Q: What is the target?

A: Bacterial protein S5, part of the small (30S) ribosomal subunit. The site is a face of β-strands with its adjoining loops.

Q: The target sequence is: MAHIEKQAGELQEKLIAVNRVSKTVKGGRIFSFTALTVVGDGNGRVGFGYGKAREVPAAIQKAMEKARRNMINVALNNGTLQHPV

The starting design, a helical minibinder, is: DEEEEEEEEEEEEEIIRNQHKAVSIMVRILAASKSKKEVKRRAKRYIKRAKKKNKSRAFRLGLAVLVAIFELVLGDDNVDDLWEIVYGN

Predicted starting complex, target first:
Amino acid sequence: MAHIEKQAGELQEKLIAVNRVSKTVKGGRIFSFTALTVVGDGNGRVGFGYGKAREVPAAIQKAMEKARRNMINVALNNGTLQHPV
Amino acid sequence: DEEEEEEEEEEEEEIIRNQHKAVSIMVRILAASKSKKEVKRRAKRYIKRAKKKNKSRAFRLGLAVLVAIFELVLGDDNVDDLWEIVYGN
Repeated sequence: MAHIEKQAGELQEKLIAVNRVSKTVKGGRIFSFTALTVVGDGNGRVGFGYGKAREVPAAIQKAMEKARRNMINVALNNGTLQHPV
Repeated sequence: DEEEEEEEEEEEEEIIRNQHKAVSIMVRILAASKSKKEVKRRAKRYIKRAKKKNKSRAFRLGLAVLVAIFELVLGDDNVDDLWEIVYGN
């Protein structure tokens, strides 16, 4: 029903994985979360990011931010629309 | 903090390398394919073979990145089979 959210100009965000990492420290255990994300504009630009934080939402936000900053252009020349780069 | 931080940096670097590899594989499949159907077929083949050859967590996350990239490129209805392969078996 909703493939329209993949229109050009808006970033689509996809969460790939979240993992909890624990370590034993003086005084107990510390938990951290890692998140791996991909973003794309539906028009050949994609980015991916890896984030780590003490809380899942923060880890995801960091991963998404890194993904947006590290976008690349993947030409969709064979069987999809091509843009003039 | 010092030794754990180095280990985290090495793991993060491996995950990033596998993400870049996933993008490279996706570009090659798109370049070799004439249709979305062929893209999906080649992606399935690659993922099945790669999953058998490499069992590391960082590599599996790279395969998940590959599927997500195809999802963003091909649309949702073309990737459910790929997700099943990545997380199955």

How are its variants judged?

A: Every structure and binding verdict here is computed, not measured. Each variant is compared with the parent, the best design so far, and all mutations are in the binder.

Q: The start has no reliable pose, so no contacts can be assigned. Is a variant with Asp1→Met and Glu8→Asp expected to keep, gain or lose binding?

A: It likely stays level, and the parent stands. There is still no reliable pose to interpret.

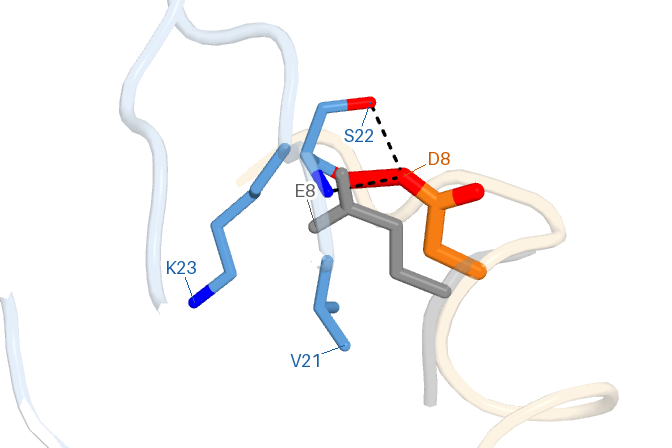
Glu8→Asp near target Val21, Ser22 and Lys23, with the old binder overlaid on the new pose; close-ups show old side chains gray, new ones orange and target residues blue. Dashes in these pictures mark polar contacts in a single prediction; only those that persist from model to model count as bonds in the text.

Q: Would Ala31→Pro, Ala64→Gly, Leu72→Arg and Gly75→Thr disrupt binding?

A: Yes, predicted binding falls, again without a dependable pose. Proline and glycine may destabilize the helices.

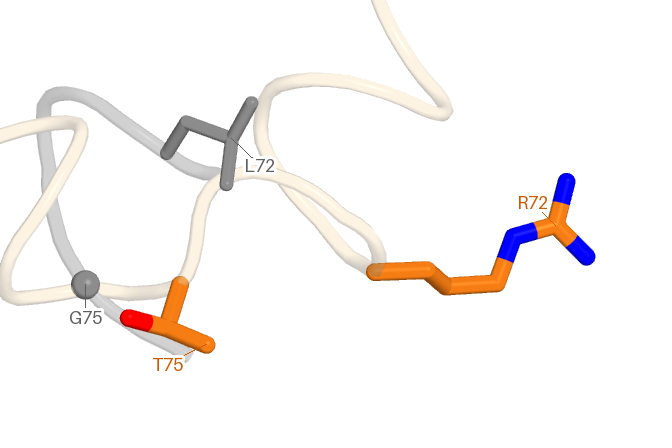
Leu72→Arg and Gly75→Thr, old binder overlaid, with no target residue near enough to draw.

Q: With Gln19→Ser in helix 1 and Glu38→Asp in helix 2, would predicted binding be weaker or stronger?

A: Far stronger in the prediction, and this becomes the parent. A credible pose appears, with Ser19 against target Phe48 and Asp38 making no lasting contact. A small residue at 19 may let the helix approach the strands, though neither mutation is tested alone.

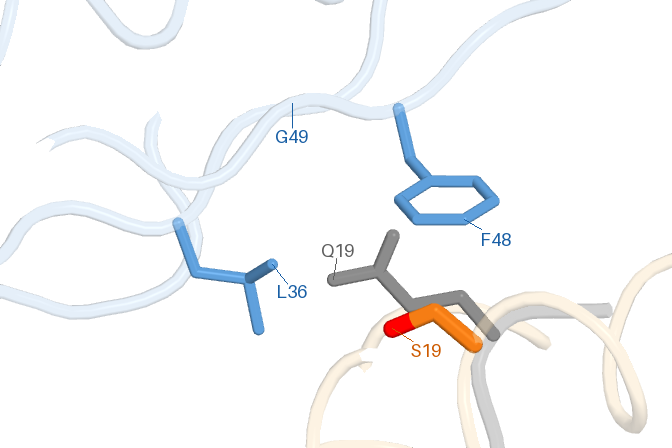
Gln19→Ser with target Leu36, Phe48 and Gly49.

Q: Glu12 rests on target Tyr50, and Tyr87 grazes target Ile16. What are Glu12→Met and Tyr87→Met likely to do?

A: Likely diminish predicted binding. Met12 touches target Thr34 as well as Tyr50, while Met87 makes no stable contact. Losing an acid near target Lys52 may outweigh the added packing.

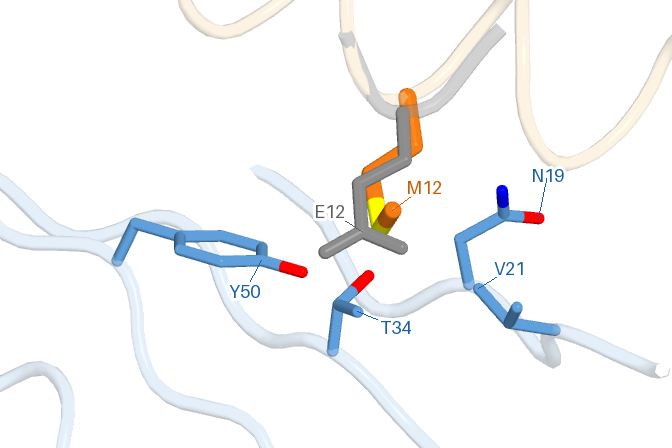
Glu12→Met with target Thr34 and Tyr50, old binder overlaid.

Q: Leu72 lies against target Gln12, Lys14 and Val38 through Gly40. Is binding impaired by Leu72→Ala with Glu12→Asp, beside target Tyr50?

A: No, it's predicted to be preserved, and the parent stays. In a shifted pose, Asp12 hydrogen-bonds to target Tyr50 and forms a salt bridge with Lys52, while Ala72 makes a backbone hydrogen bond with target Gly42. These may offset the lost leucine packing.

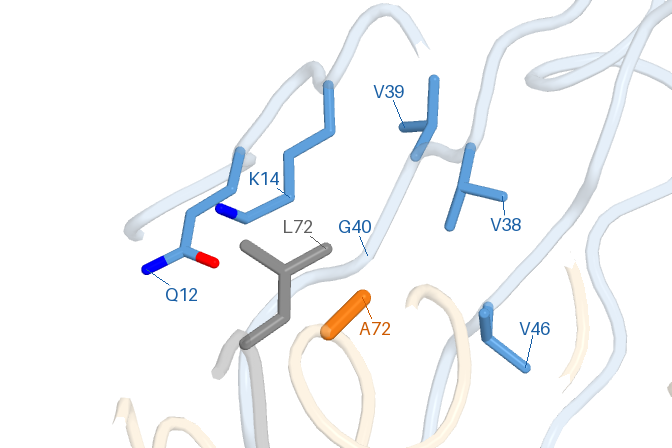
Leu72→Ala with target Gln12, Lys14, Val38 and Gly40.

Q: Leu61 skims target Ile16, Ala17 and Leu36, and Ala68 sits on target Val38. Should Leu61→Phe with Ala68→Pro keep, gain or lose binding?

A: It is expected to lose a great deal, and the pose becomes unreliable. Proline could break helix 3 where it meets the target, and phenylalanine may add crowding.

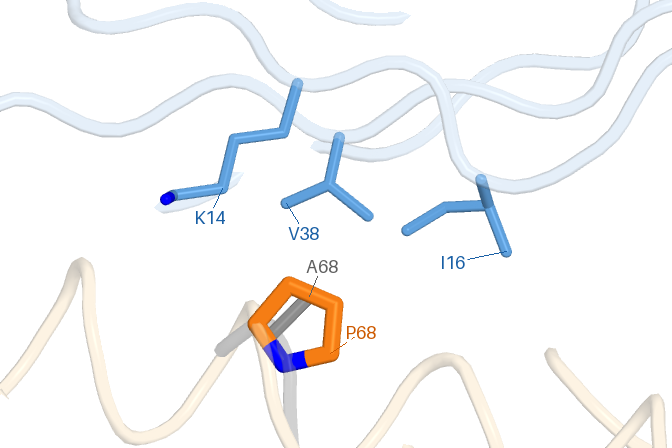
Ala68→Pro with target Lys14, Ile16 and Val38.

Q: Ser19 meets target Phe48, and Ala64 just reaches target Ile16. Would Ser19→Ile and Ala64→Met disrupt binding?

A: Yes, modelled binding drops. Ile19 adds target Leu36 and Met64 settles on Ile16, but binder Ile15, Val23 and Val27 lose contacts. The extra bulk may prop helix 1 away.

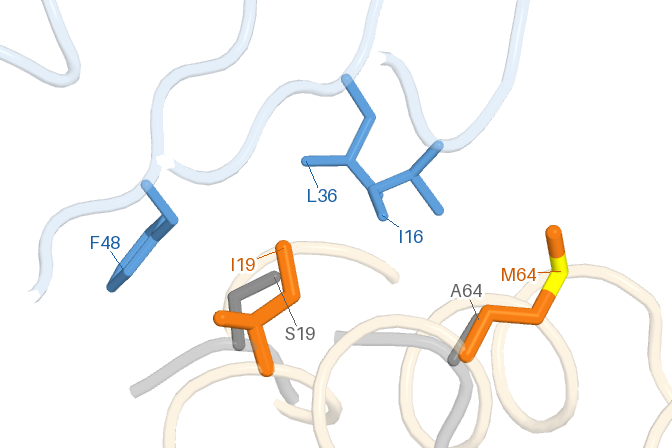
Ser19→Ile and Ala64→Met with target Ile16, Leu36 and Phe48.

Q: Glu8 touches target Val21 and pairs with Lys52, while Val27 contacts target Val74. Is the variant with Glu8→Gln and Val27→Ala predicted to bind more weakly than the parent, or more strongly?

A: More strongly, by prediction, so both carry forward. The pose shifts, Gln8 trades the salt bridge for a hydrogen bond to the backbone of target Ser22, and Ala27 still reaches Val74. An amide can donate that bond where a carboxylate cannot, though the smaller alanine may also help.

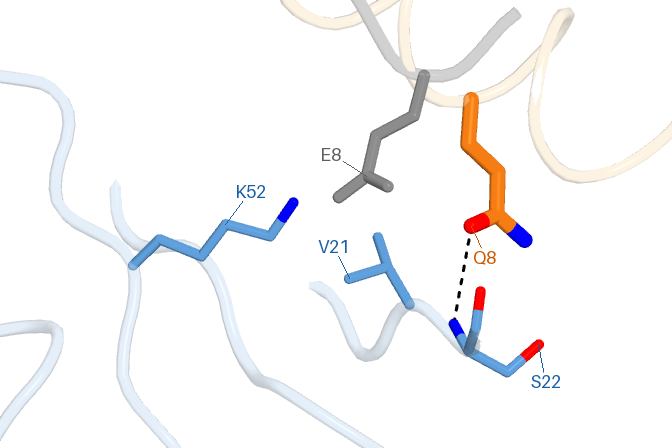
Glu8→Gln with target Val21, Ser22 and Lys52.

Q: Val23 touches target Ile72. Leu30 covers target Val74, Ala75 and Leu81, with a backbone hydrogen bond to Asn78. What might Val23→Phe and Leu30→Ser do?

A: Likely nothing to predicted binding, so neither is kept. Phe23 spreads onto target Val46, Gly47 and Phe48, while Ser30 touches target Leu76 and hydrogen-bonds to Ala75's backbone. Gains and losses may cancel.

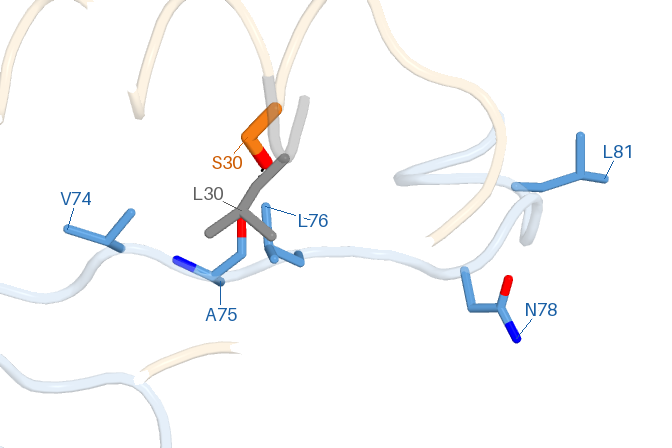
Leu30→Ser with target Val74, Ala75, Leu76 and Leu81.

Q: Ile15 nestles against target Leu36 and Tyr50, while Lys37 has no regular partner. Is binding impaired by Ile15→Asp and Lys37→Tyr?

A: Yes, severely, by prediction. Asp15 keeps only Tyr50, Tyr37 finds no partner, and binder Val23 leaves target Ile72. A charge on this hydrophobic patch is the probable cause.

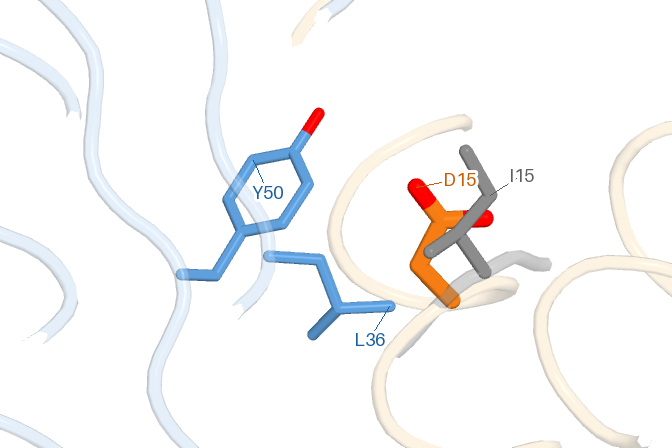
Ile15→Asp with target Leu36 and Tyr50.

Q: Next come Glu5→Lys, Ile15→Phe, Ala31→Phe and Val65→Thr. On the target, Glu5 meets Lys23 and Thr24's backbone, Ile15 meets Leu36 and Tyr50, Ala31 brushes Asn78, and Val65 meets Leu36 and Val38. Is binding kept, gained or lost?

A: A large loss is predicted, with no trustworthy pose. Charge repulsion at 5, crowding by the rings or polarity at 65 could each contribute.

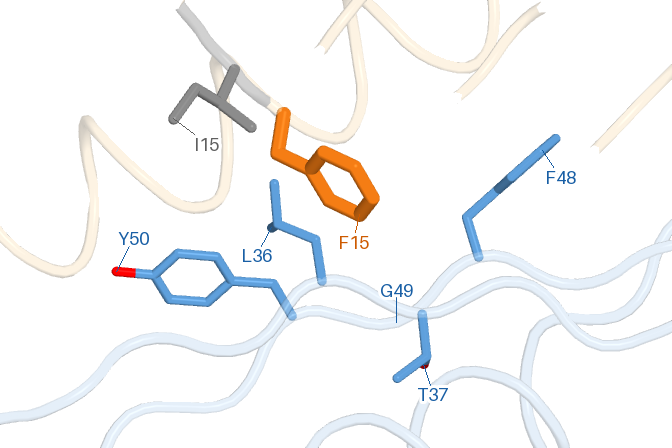
Ile15→Phe with target Leu36, Phe48 and Tyr50.

Q: Leu30 lies along the target's Val74 loop, and Glu71 forms a salt bridge with target Lys14. Would Leu30→Gly and Glu71→Phe disrupt binding?

A: Yes, computed binding declines. The pose moves, Gly30 only grazes target Leu76, and Phe71 holds no contact. Since serine at 30 appears tolerable, the lost salt bridge or glycine's flexibility may be responsible.

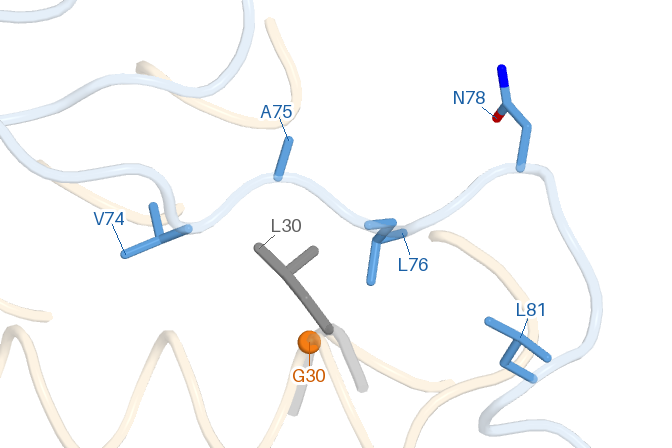
Leu30→Gly with target Val74, Leu76 and Leu81.

Q: Gln8 bonds to target Ser22, and Glu71 pairs with target Lys14. Would Gln8→Glu with Glu71→Arg make predicted binding weaker or stronger?

A: The prediction is much weaker. In a shifted pose, Glu8 regains target Lys52, but Arg71 puts a positive charge beside Lys14. Repulsion plausibly compounds the loss of the Ser22 bond.

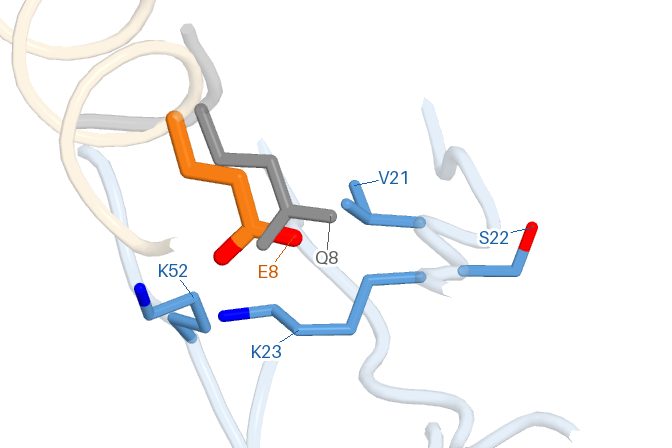
Gln8→Glu with target Val21, Ser22 and Lys52, old binder overlaid.

Q: Ala31 is at the fringe of target Asn78, and Leu61 lightly touches target Ile16, Ala17 and Leu36. What are Ala31→Arg and Leu61→Met likely to do?

A: Little to predicted binding, so the parent remains. Arg31 has no persistent contact and Met61 leans on Leu36. Both positions seem able to accommodate a flexible side chain.

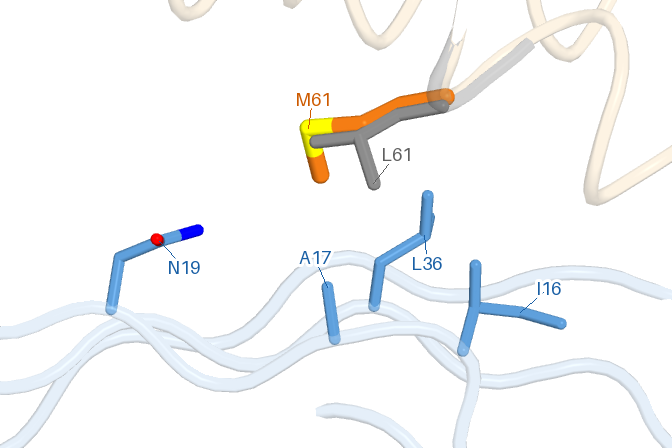
Leu61→Met with target Ile16, Ala17 and Leu36.

Q: Asp1 skirts target Thr24 and Arg29, His20 touches target Phe48, Ile69 touches target Val46, and Trp83 has no firm contact. Is binding impaired by Asp1→His, His20→Arg, Ile69→Thr and Trp83→Tyr?

A: Not at all; it's predicted to improve, and all four carry forward. His1 still skirts Thr24, Arg20 and Thr69 keep their predecessors' partners, and Tyr83 reaches target Lys14. Binder Leu72 and Val73 gain backbone hydrogen bonds with target Gly42 and Asn43. The smaller Thr69 may let helix 3 seat closer, but the credit cannot be divided.

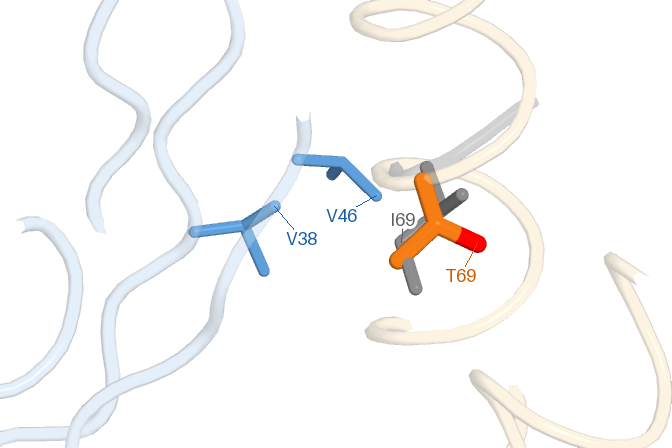
Ile69→Thr with target Val38 and Val46.

Q: Glu11 has no settled contact, and Leu74 rests on target Leu76. Is Glu11→His with Leu74→Phe expected to keep, gain or lose binding?

A: Likely to keep it, without displacing the parent. Neither new residue engages the target. The pose shifts and the bonds to target Ser22, Gly42 and Asn43 go, perhaps balanced by a salt bridge between binder Glu5 and target Lys23.

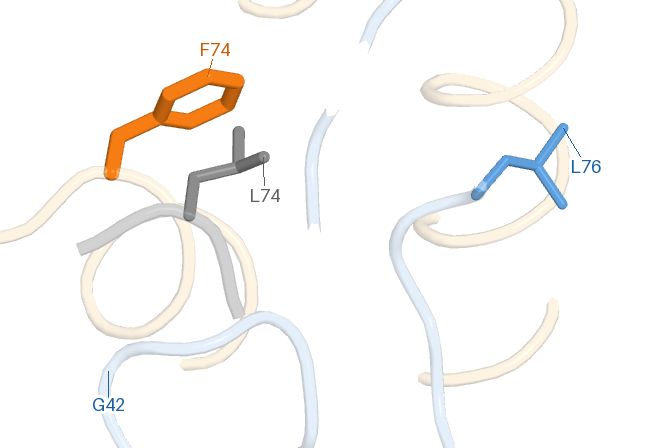
Leu74→Phe with target Gly42 and Leu76.

Q: On the target, Ser19 contacts Phe48, Leu30 contacts Val74, Lys36 brushes Leu81, and Arg57 contacts Asn19. Would Ser19→Leu, Leu30→Gln, Lys36→Arg and Arg57→Val disrupt binding?

A: Yes, predicted binding falls sharply and no convincing pose remains. Leucine at 19 fits the suspicion that bulk is unwelcome there, though the other mutations may share the blame.

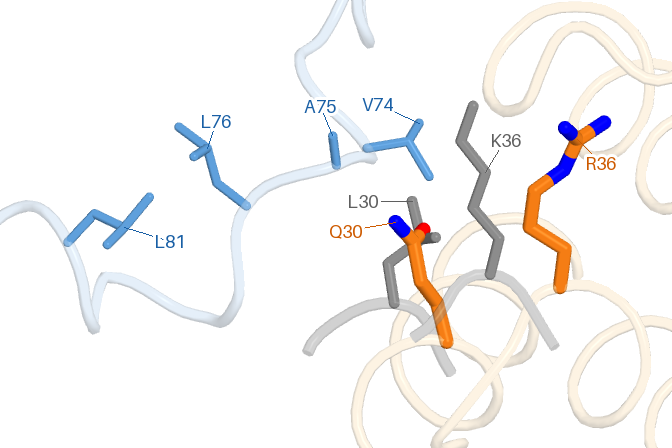
Leu30→Gln and Lys36→Arg with target Val74, Leu76 and Leu81.

Q: Ala68 sits on target Val38, and Leu74 on target Leu76. Is the variant with Ala68→Ser and Leu74→Ile expected to bind more weakly than the parent, or more strongly?

A: More weakly, according to the prediction. Ser68 stays on Val38, while Ile74 only skims target Gly42 and Leu76. As losing the Leu76 contact appears tolerable with phenylalanine, a hydroxyl against Val38 is a plausible cost.

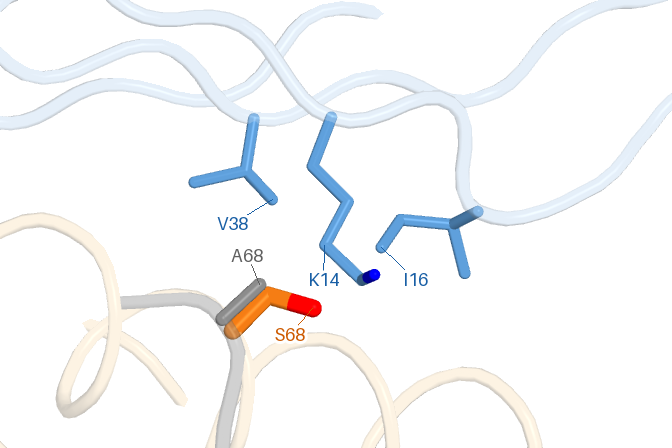
Ala68→Ser with target Lys14, Ile16 and Val38.

Q: Which design is best overall?

A: The one combining Asp1→His, Glu8→Gln, Gln19→Ser, His20→Arg, Val27→Ala, Glu38→Asp, Ile69→Thr and Trp83→Tyr. It has a confident modelled interface and is predicted to bind far better than the start.

Its sequence is: HEEEEEEQEEEEEEIIRNSRKAVSIMARILAASKSKKDVKRRAKRYIKRAKKKNKSRAFRLGLAVLVATFELVLGDDNVDDLYEIVYGN

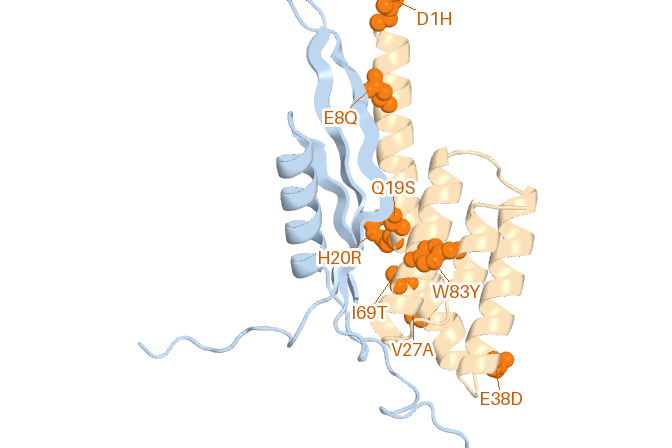
The final complex, target pale blue and binder pale orange, with side chains that differ from the start as orange spheres.

Q: What does this target want from a binder?

A: The predictions favor helices 1 and 3 lying across its hydrophobic strands. That means aliphatic side chains at binder positions 15, 16 and 65, covering target Leu36, Val38, Phe48 and Tyr50, with small residues at 19 and 68. Binder Val23, Ala27 and Leu30 extend the contact to target Ile72 and Val74, while the backbone at 72 and 73 bonds to the target's Gly42 loop.

Around the rim, they favor acids at binder positions 4, 12 and 71, facing target Arg29, Lys52 and Lys14, and an amide at 8 for target Ser22. They disfavor bulk at 19, charge at 15, positive charges facing target lysines, and proline or glycine within the helices. Because the mutations come in groups, each single-position preference remains an inference.